The target was a DUF6891 domain-containing protein from Phycisphaerales, and the sequence used may be just one domain of it.

Target sequence: MTKDHTTMTTPTTNTTPRSTPRMTPDEVRDAIRAAFRNLRGRGYFCRMNFTCCSTCAWYEVPEGRAGKVVFYHRQDAQHLAEDGCCMLGWSGDGQEICEALREAGLKVEWNGSSDTRIQVASH

Its binding site combined helical residues, including Ser54, Thr55, Trp58, Tyr59 and Asp76, with strand residues and with loop residues such as His73, Asp115 and Arg117. The binder was a nanobody, numbered here sequentially along its chain.

Starting nanobody: QVQLQESGGGLVQAGGSLRLSCAASGIIFSDYILAWYRQTPGKQRERIAIIVNPSMIKYVDSVKGRFTISRDDAKNTMYLQMNSLIPEDTAVYYCNLRPKDSYGGKPFWGRGTQVTVSS

Structure prediction before any mutation:
């Protein structure tokens, strides 16, 4: 009776799927800075850590600049530092903003509505 | 469901006055920053006045001294008193509500009310 050929081969045990974070929170912040530099060149008022909260941020936007704006405030910055993602307050052309953010290497979540904030994160 | 209703627009002679109102239902008005915007054809919509509270009010230079924004949170209504109107004030006027808190609220826009100032 032929038995199955039994080979005592120990398979490599520590095979881990590739799950490497693409950017650290600091790298996400630096990508936001690069995107904001690009958007400022297109006439946007862009600020990081812009005041404590959304209320103060919208109030502090300079007169005449409220039509083209992108920012995150200090509360958003805390979420960025902790979770690697950040919600952006904005006005203007949402598609244009999202493209600048993607060009800087960010994952962008936005439903296409002027009524919602834009989220950025690592891929 | 949030509903915004603008009123008070119309035709007025130069030098005249109008009072715009924006009434809202389905929200707690005191949780919102309020603003008036205006737009002429072919131009970008311009924020002309913003009010957070009686101590935090701003105007663009072109309306300062002539227009007064106010809010009555008990009535869920915002106002724009427009005095000494000039033909350059002719535009569609929009009310805008933005939540004071950044967590999950969304802005609301009125449908607009036409103001026409004749010379």
């Amino acid at each position: 009776m032929t038995k199955d050929h039994t080979t005592m081969t120990t398979p490599t045990t520590n095979t881990t799927p590739r799950s490497t974070p693409r950017m650290t929170p600091d790298e996400v912040r630096d990508a936001i800075r690069a995107a904001f530099r690009n958007l400022r060149g297109r006439g946007y008022f862009c600020r990081m850590n812009f005041t404590c909260c959304s209320t103060c941020a919208w109030y502090e936007v300079p007169e005449g600049r409220a039509g083209k704006v992108v920012f995150y405030h200090r509360q958003d910055a805390q979420h960025l530092a902790e979770d690697g993602c950040c919600m952006l307050g904005w006005s203007g052309d949402g598609q244009e903003i999202c493209e600048a953010l993607r060009e800087a290497g960010l994952k962008v979540e936005w439903n296409g509505s002027s009524d919602t904030r834009i989220q950025v994160a690592s891929h | 469901q949030v509903q915004l209703q603008e009123s008070g627009g119309g035709l007025v002679q130069a030098g005249g006055s109008l009072r715009l109102s924006c009434a809202a239902s389905g929200i707690i008005f005191s949780d919102y920053i309020l603003a008036w915007y205006r737009q002429t054809p072919g131009k970008q919509r311009e924020r002309i006045a913003i009010i957070v509270n009686p101590s935090m009010i701003k105007y663009v230079d072109s309306v300062k001294g002539r227009f007064t924004i106010s809010r009555d949170d008990a009535k869920n209504t915002m106002y724009l008193q427009m005095n000494s109107l000039i033909p350059e004030d002719t535009a569609v006027y929009y009310c805008n509500l933005r939540p004071k808190d950044s967590y999950g609220g969304k802005p609301f826009w009125g449908r607009g009310t036409q103001v026409t100032v004749s010379s």

Initially, the nanobody's CDR1 and CDR2 loops lay against the helix bearing Thr55, Trp58 and Tyr59, while CDR3 reached from there to His73, Asp115 and Arg117. All structures, and all judgments of whether binding rose, fell or held, came from computation rather than measurement. Each design was built from and compared with the baseline, the best design up to that point.

## Design 1: F108K

The predicted verdict on F108K was reduced binding. The binder's Phe108, in CDR3, had made no steady contact with the target, yet with lysine there the complex could not be modelled reliably. The contacts did not explain the loss, and the starting nanobody remained the baseline.

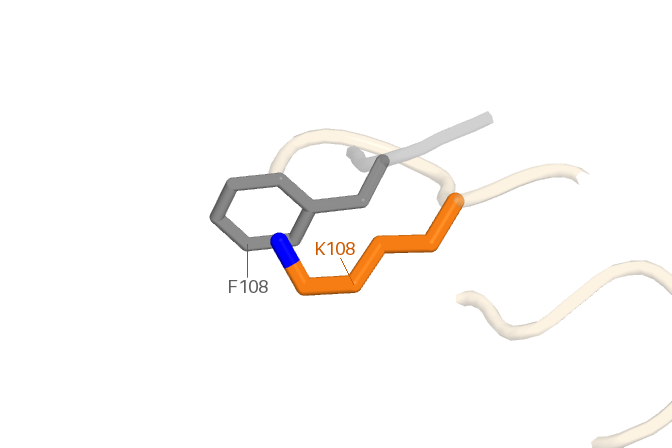
F108K, with the old side chain gray and the new one orange; target residues, blue in these close-ups, are too distant to appear. Each close-up shows one of several predicted models, with close polar atoms joined by dashes; the discussion ignores those that don't recur across predictions.

## Design 2: P107F

When it came to P107F, predicted binding got worse. Pro107 in CDR3 had rested against the target's Asp115, whereas the phenylalanine variant had no dependable placement. A large aromatic ring may have been hard to accommodate beside this acidic loop residue. The edit was dropped.

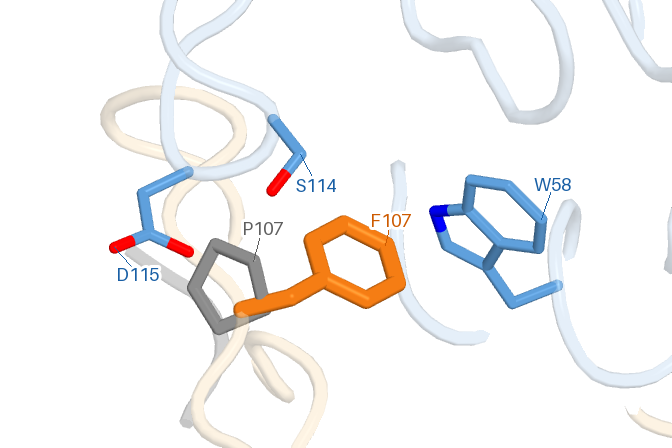
P107F near the target's Trp58, Ser114 and Asp115, with the variant laid onto the earlier pose.

## Design 3: P107S

Following P107S, predicted binding was greatly enhanced. Ser107 still lay against the target's Asp115 and added a hydrogen bond between their backbones. Proline has no backbone NH and restricts the chain's shape, so replacing it probably allowed this pairing. Phenylalanine also has that NH, which suggested that serine's small size mattered too.

The gain came despite lost packing of the binder's Val52, Lys100 and Ser102 against Tyr59, Thr55 and His73, respectively. This design became the baseline.

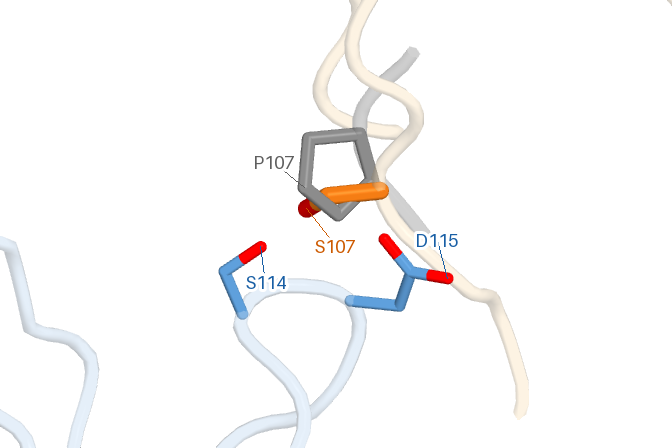
P107S beside the target's Ser114 and Asp115.

## Design 4: M56N, K58N and R98I

The computed verdict on M56N, K58N and R98I together was sharply reduced binding. In CDR2, Met56 and Lys58 had both leaned on the target's Tyr59, with Lys58 also hydrogen bonding to its backbone. Arg98 in CDR3 had lain against Trp58.

The variant could not be placed with confidence. Shorter side chains may have failed to cover these aromatic residues, but no single edit could be blamed, and none was kept.

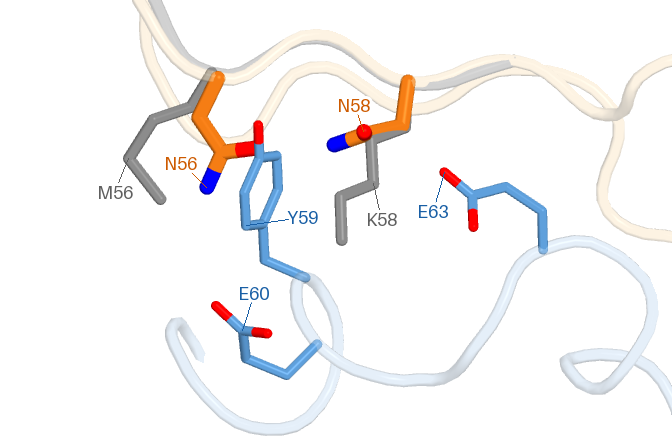
K58N and M56N near the target's Tyr59, Glu60 and Glu63, with the variant laid onto the earlier pose.

## Design 5: M56R, K100H and F108K

With M56R, K100H and F108K combined, predicted binding got better. Arg56 lay against the target's Tyr59, as methionine had. In CDR3, His100 kept the backbone hydrogen bond that lysine had made to Thr55 and added one from its side chain. Position 108 only grazed Asp115 before and after, while the binder's Val52 regained its contact with Tyr59.

Histidine's ring suited a hydroxyl partner such as threonine, but the credit could not be divided among the edits. All three entered the baseline, including F108K, which had been unfavorable alone in the starting nanobody.

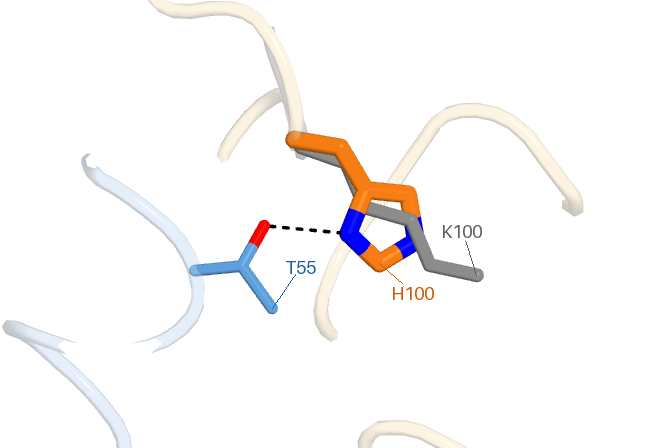
K100H beside the target's Thr55.

## Design 6: Y103M

After Y103M, modelled binding was reduced. Tyr103 in CDR3 had hydrogen bonded to the target's Asp76 and rested against His79. Methionine, with neither ring nor hydroxyl, held no lasting contact.

The binder's Ser102 also lost its hydrogen bond to His73 and its packing with Arg117, and Ile33 left Trp58, although Lys106 gained contact with Asp115. Tyrosine, which seemed to steady this part of the loop, was retained.

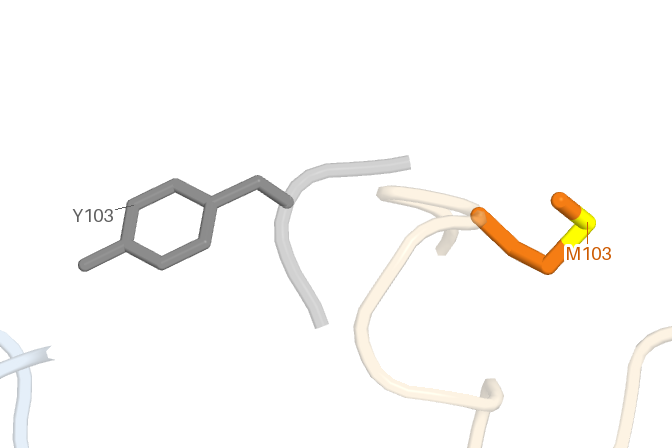
Y103M, with the old binder laid onto the new pose and no target residue close enough to draw.

## Design 7: Y59R

The verdict on Y59R was essentially unchanged predicted binding. The binder's own Tyr59, in CDR2, had only brushed the target's Glu63, and arginine did the same. Although the charges were now opposite, no salt bridge appeared, probably because the position was too peripheral. The baseline stood.

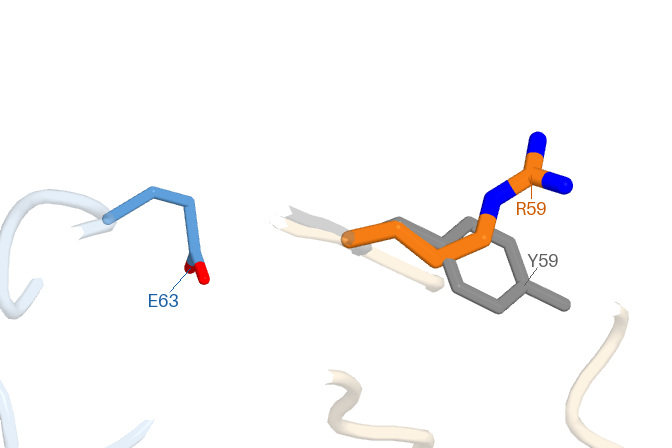
The binder's Y59R edit near the target's Glu63.

## Design 8: S102D

As for S102D, predicted binding got better. Ser102 in CDR3 had hydrogen bonded to the target's His73 and Arg117 and lain against the latter. Asp102 kept a hydrogen bond to His73, formed a salt bridge with Arg117 and bonded to it through its own backbone as well. It also fitted closely against both residues and Ser54.

The new carboxylate sat near the target's Asp76, a like charge, but the favorable interactions apparently outweighed that repulsion. This design became the baseline.

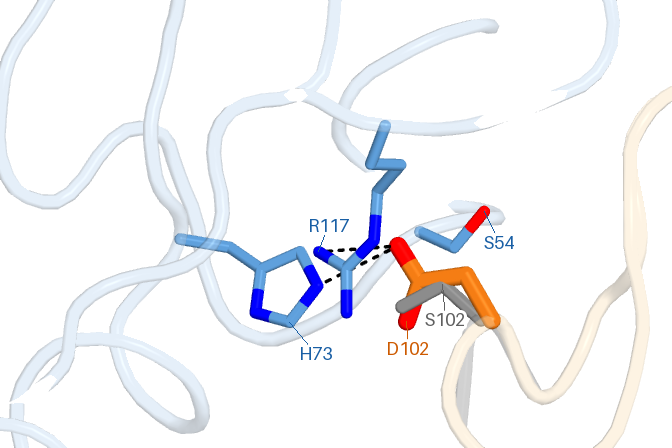
S102D among the target's Ser54, His73 and Arg117.

## Design 9: D102Y, Y103F and S107N

Following the CDR3 edits D102Y, Y103F and S107N, predicted binding was greatly reduced. Neither Tyr102 nor Phe103 engaged the target steadily. The salt bridge to Arg117 and the hydrogen bonds to His73 and Asp76 disappeared, as did position 103's packing with His79 and Met87.

Asn107 preserved the backbone pairing with Asp115 and bonded to the backbone of Ser114, while the binder's Asp101 picked up Cys53 and Ser54. However, Ile33, Val52 and Arg98 lost contacts with the target's Trp58, Thr55 and Trp90, respectively. The new interactions apparently could not compensate, and the edits were discarded.

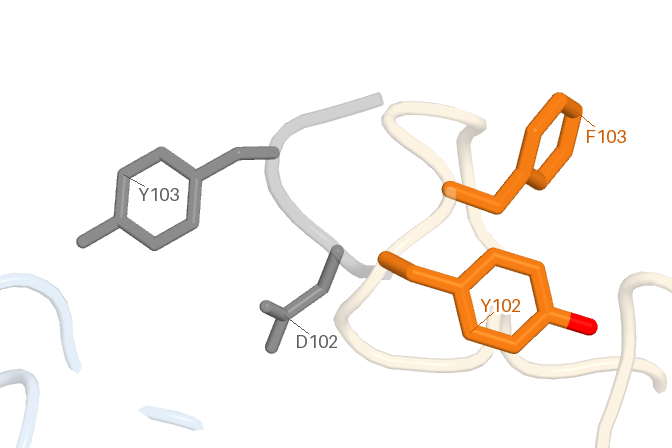
D102Y and Y103F, with the old binder laid onto the new pose and no target residue close enough to draw.

## Design 10: D102N, Y103F and S107T

The computed verdict on D102N, Y103F and S107T was much weaker binding. These conservative edits removed the charge at 102 and the hydroxyl at 103, and both positions lost their hold on the target. Thr107 maintained serine's contacts with Asp115.

The binder's Lys58 gained a salt bridge to Glu60 and Asp101 bonded to Thr55, but Arg98, Pro99 and His100 lost contacts. Similar shape was seemingly not enough at 102 and 103, although the edits were not separated. The baseline was unchanged.

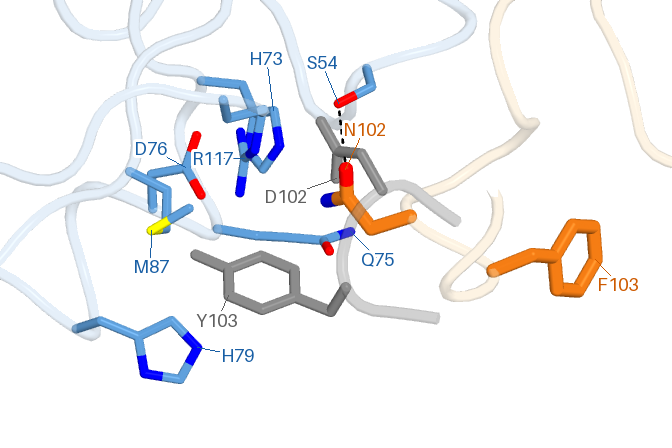
D102N and Y103F with the target's Ser54, His73, Asp76, His79, Met87 and Arg117 among the residues drawn.

## Design 11: D102P

When it came to D102P, predicted binding got worse. Pro102 still touched the target's Ser54 and Arg117, but gave up the salt bridge and hydrogen bonds of aspartate. The binder's Pro99 also lost its backbone hydrogen bond to Ser54. Filling the space evidently could not replace the polar interactions, so Asp102 stayed.

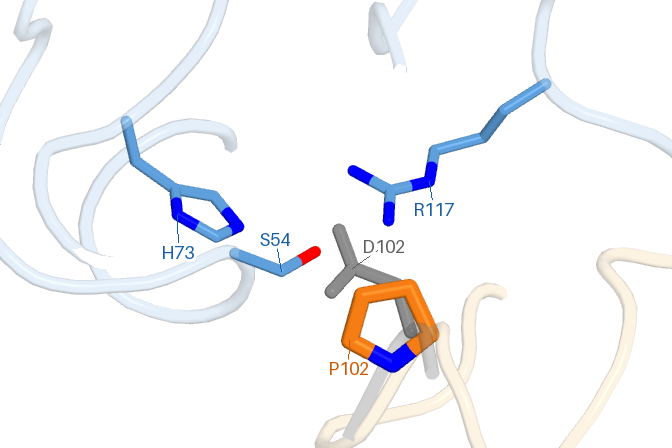
D102P among the target's Ser54, His73 and Arg117.

## Design 12: R56F

Following R56F, modelled binding fell steeply. Arg56 in CDR2 had lain against the target's Tyr59, and with phenylalanine no trustworthy complex emerged. Since methionine had also made that contact, the position may have preferred a flexible chain to a rigid ring. The edit was rejected.

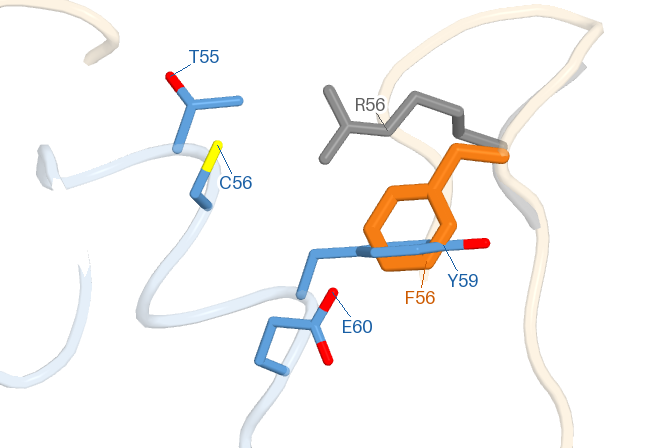
R56F near the target's Thr55, Cys56, Tyr59 and Glu60, with the variant laid onto the earlier pose.

## Design 13: R98Y

The predicted verdict on R98Y was greatly reduced binding. Arg98 in CDR3 had rested against the target's Trp58 while hydrogen bonding to the backbone of Trp90. The tyrosine variant's position on the target was uncertain, as with the earlier design containing Ile98. Arginine's long chain and hydrogen-donating tip were probably hard to replace together, and it was kept.

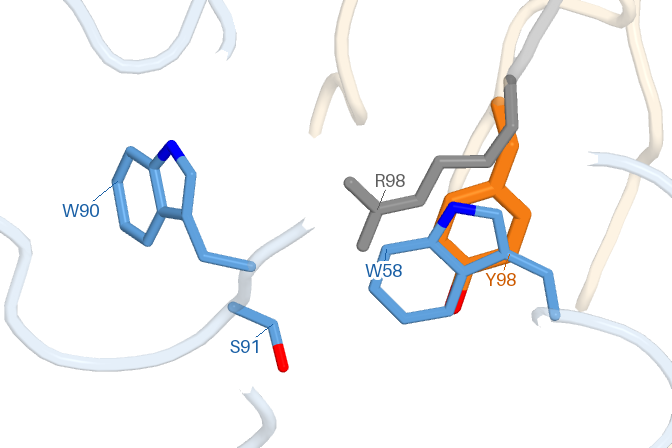
R98Y near the target's Trp58, Trp90 and Ser91.

## Design 14: Y103L

With Y103L, predicted binding got much worse. Leucine in this CDR3 position reproduced neither tyrosine's hydrogen bond to the target's Asp76 nor its packing with His79 and Met87. The binder's Pro99 and Asp102 lost contacts with Ser54, and His100 with Thr55, though Asp101 and Lys106 gained packing.

Like methionine and phenylalanine, leucine lacked a hydroxyl, strengthening the inference that the bond to Asp76 helped anchor the loop. Tyr103 remained.

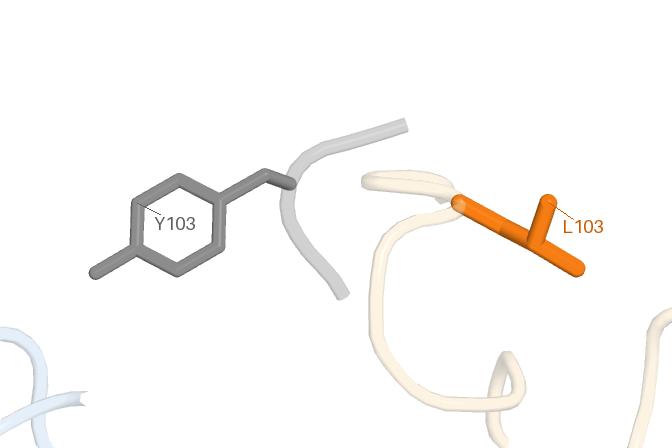
Y103L, with the old binder laid onto the new pose and no target residue close enough to draw.

## Design 15: R56L, H100R and S107Y

After R56L, H100R and S107Y, computed binding was greatly reduced. Leu56 still met the target's Tyr59, and Tyr107 kept the pairing with Asp115 while reaching Arg117. Arg100 bonded to Thr55 only through its backbone, losing histidine's side-chain bond and packing.

The binder's Asp102 exchanged packing with Ser54 for a hydrogen bond and lost its backbone bond to Arg117. Pro99 released Ser54, and Lys106 touched Asp115. CDR3 may have been displaced, but the responsible edit could not be identified, and none was carried forward.

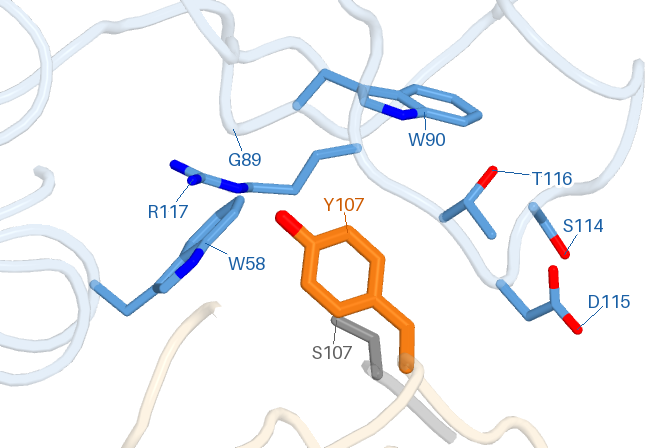
S107Y with nearby target residues, including Trp58, Trp90, Asp115 and Arg117.

## Design 16: S107D

The verdict on S107D was much weaker predicted binding. Asp107 retained serine's backbone hydrogen bond and packing with the target's Asp115. Elsewhere, the binder's Ile33 left Trp58, and Arg98 and Pro99 lost their hydrogen bonds to Trp90 and Ser54. A negative charge beside Asp115 may have unsettled the interface, although the contacts showed no direct repulsion. Ser107 was kept.

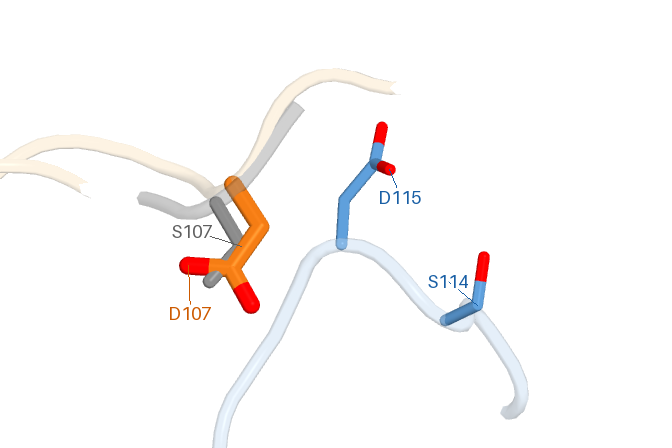
S107D beside the target's Ser114 and Asp115.

## The resulting nanobody

The best overall was design 8, carrying M56R, K100H, S102D, P107S and F108K. Its interface was modelled with confidence, and it was predicted to bind far better than the starting nanobody.

Final sequence: QVQLQESGGGLVQAGGSLRLSCAASGIIFSDYILAWYRQTPGKQRERIAIIVNPSRIKYVDSVKGRFTISRDDAKNTMYLQMNSLIPEDTAVYYCNLRPHDDYGGKSKWGRGTQVTVSS

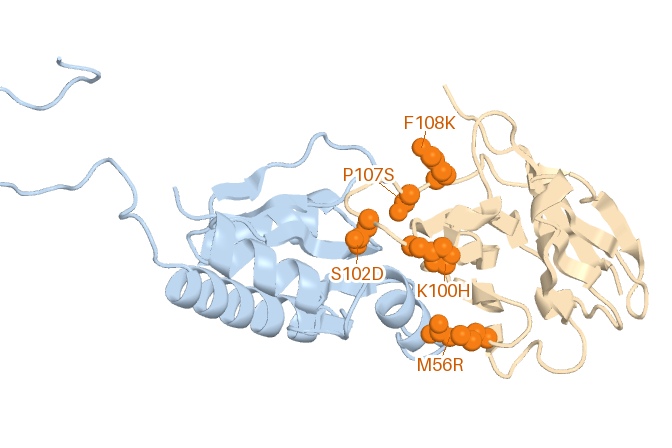
The final complex, with the target pale blue, the binder pale orange and side chains that differ from the start as orange spheres.

Along the target's Thr55, Trp58 and Tyr59, the predictions favored hydrophobic cover from the binder's Ile33, Ile50 and Val52, flanked by long, flexible side chains at 56, 58 and 98. Framework Arg47 added backbone hydrogen bonds and a salt bridge to Glu63, though it was never varied. In CDR3, they favored arginine at 98 to span Trp58 and Trp90, aspartate at 102 for His73 and Arg117, tyrosine at 103 for Asp76 and His79, and a small, neutral serine at 107 to pair with the backbone of Asp115. Histidine at 100 suited Thr55, but its benefit was never isolated.

The predictions argued against aromatic rings at 56 and 98, proline at 102, nonpolar replacements at 103, and proline, bulky rings or negative charge at 107.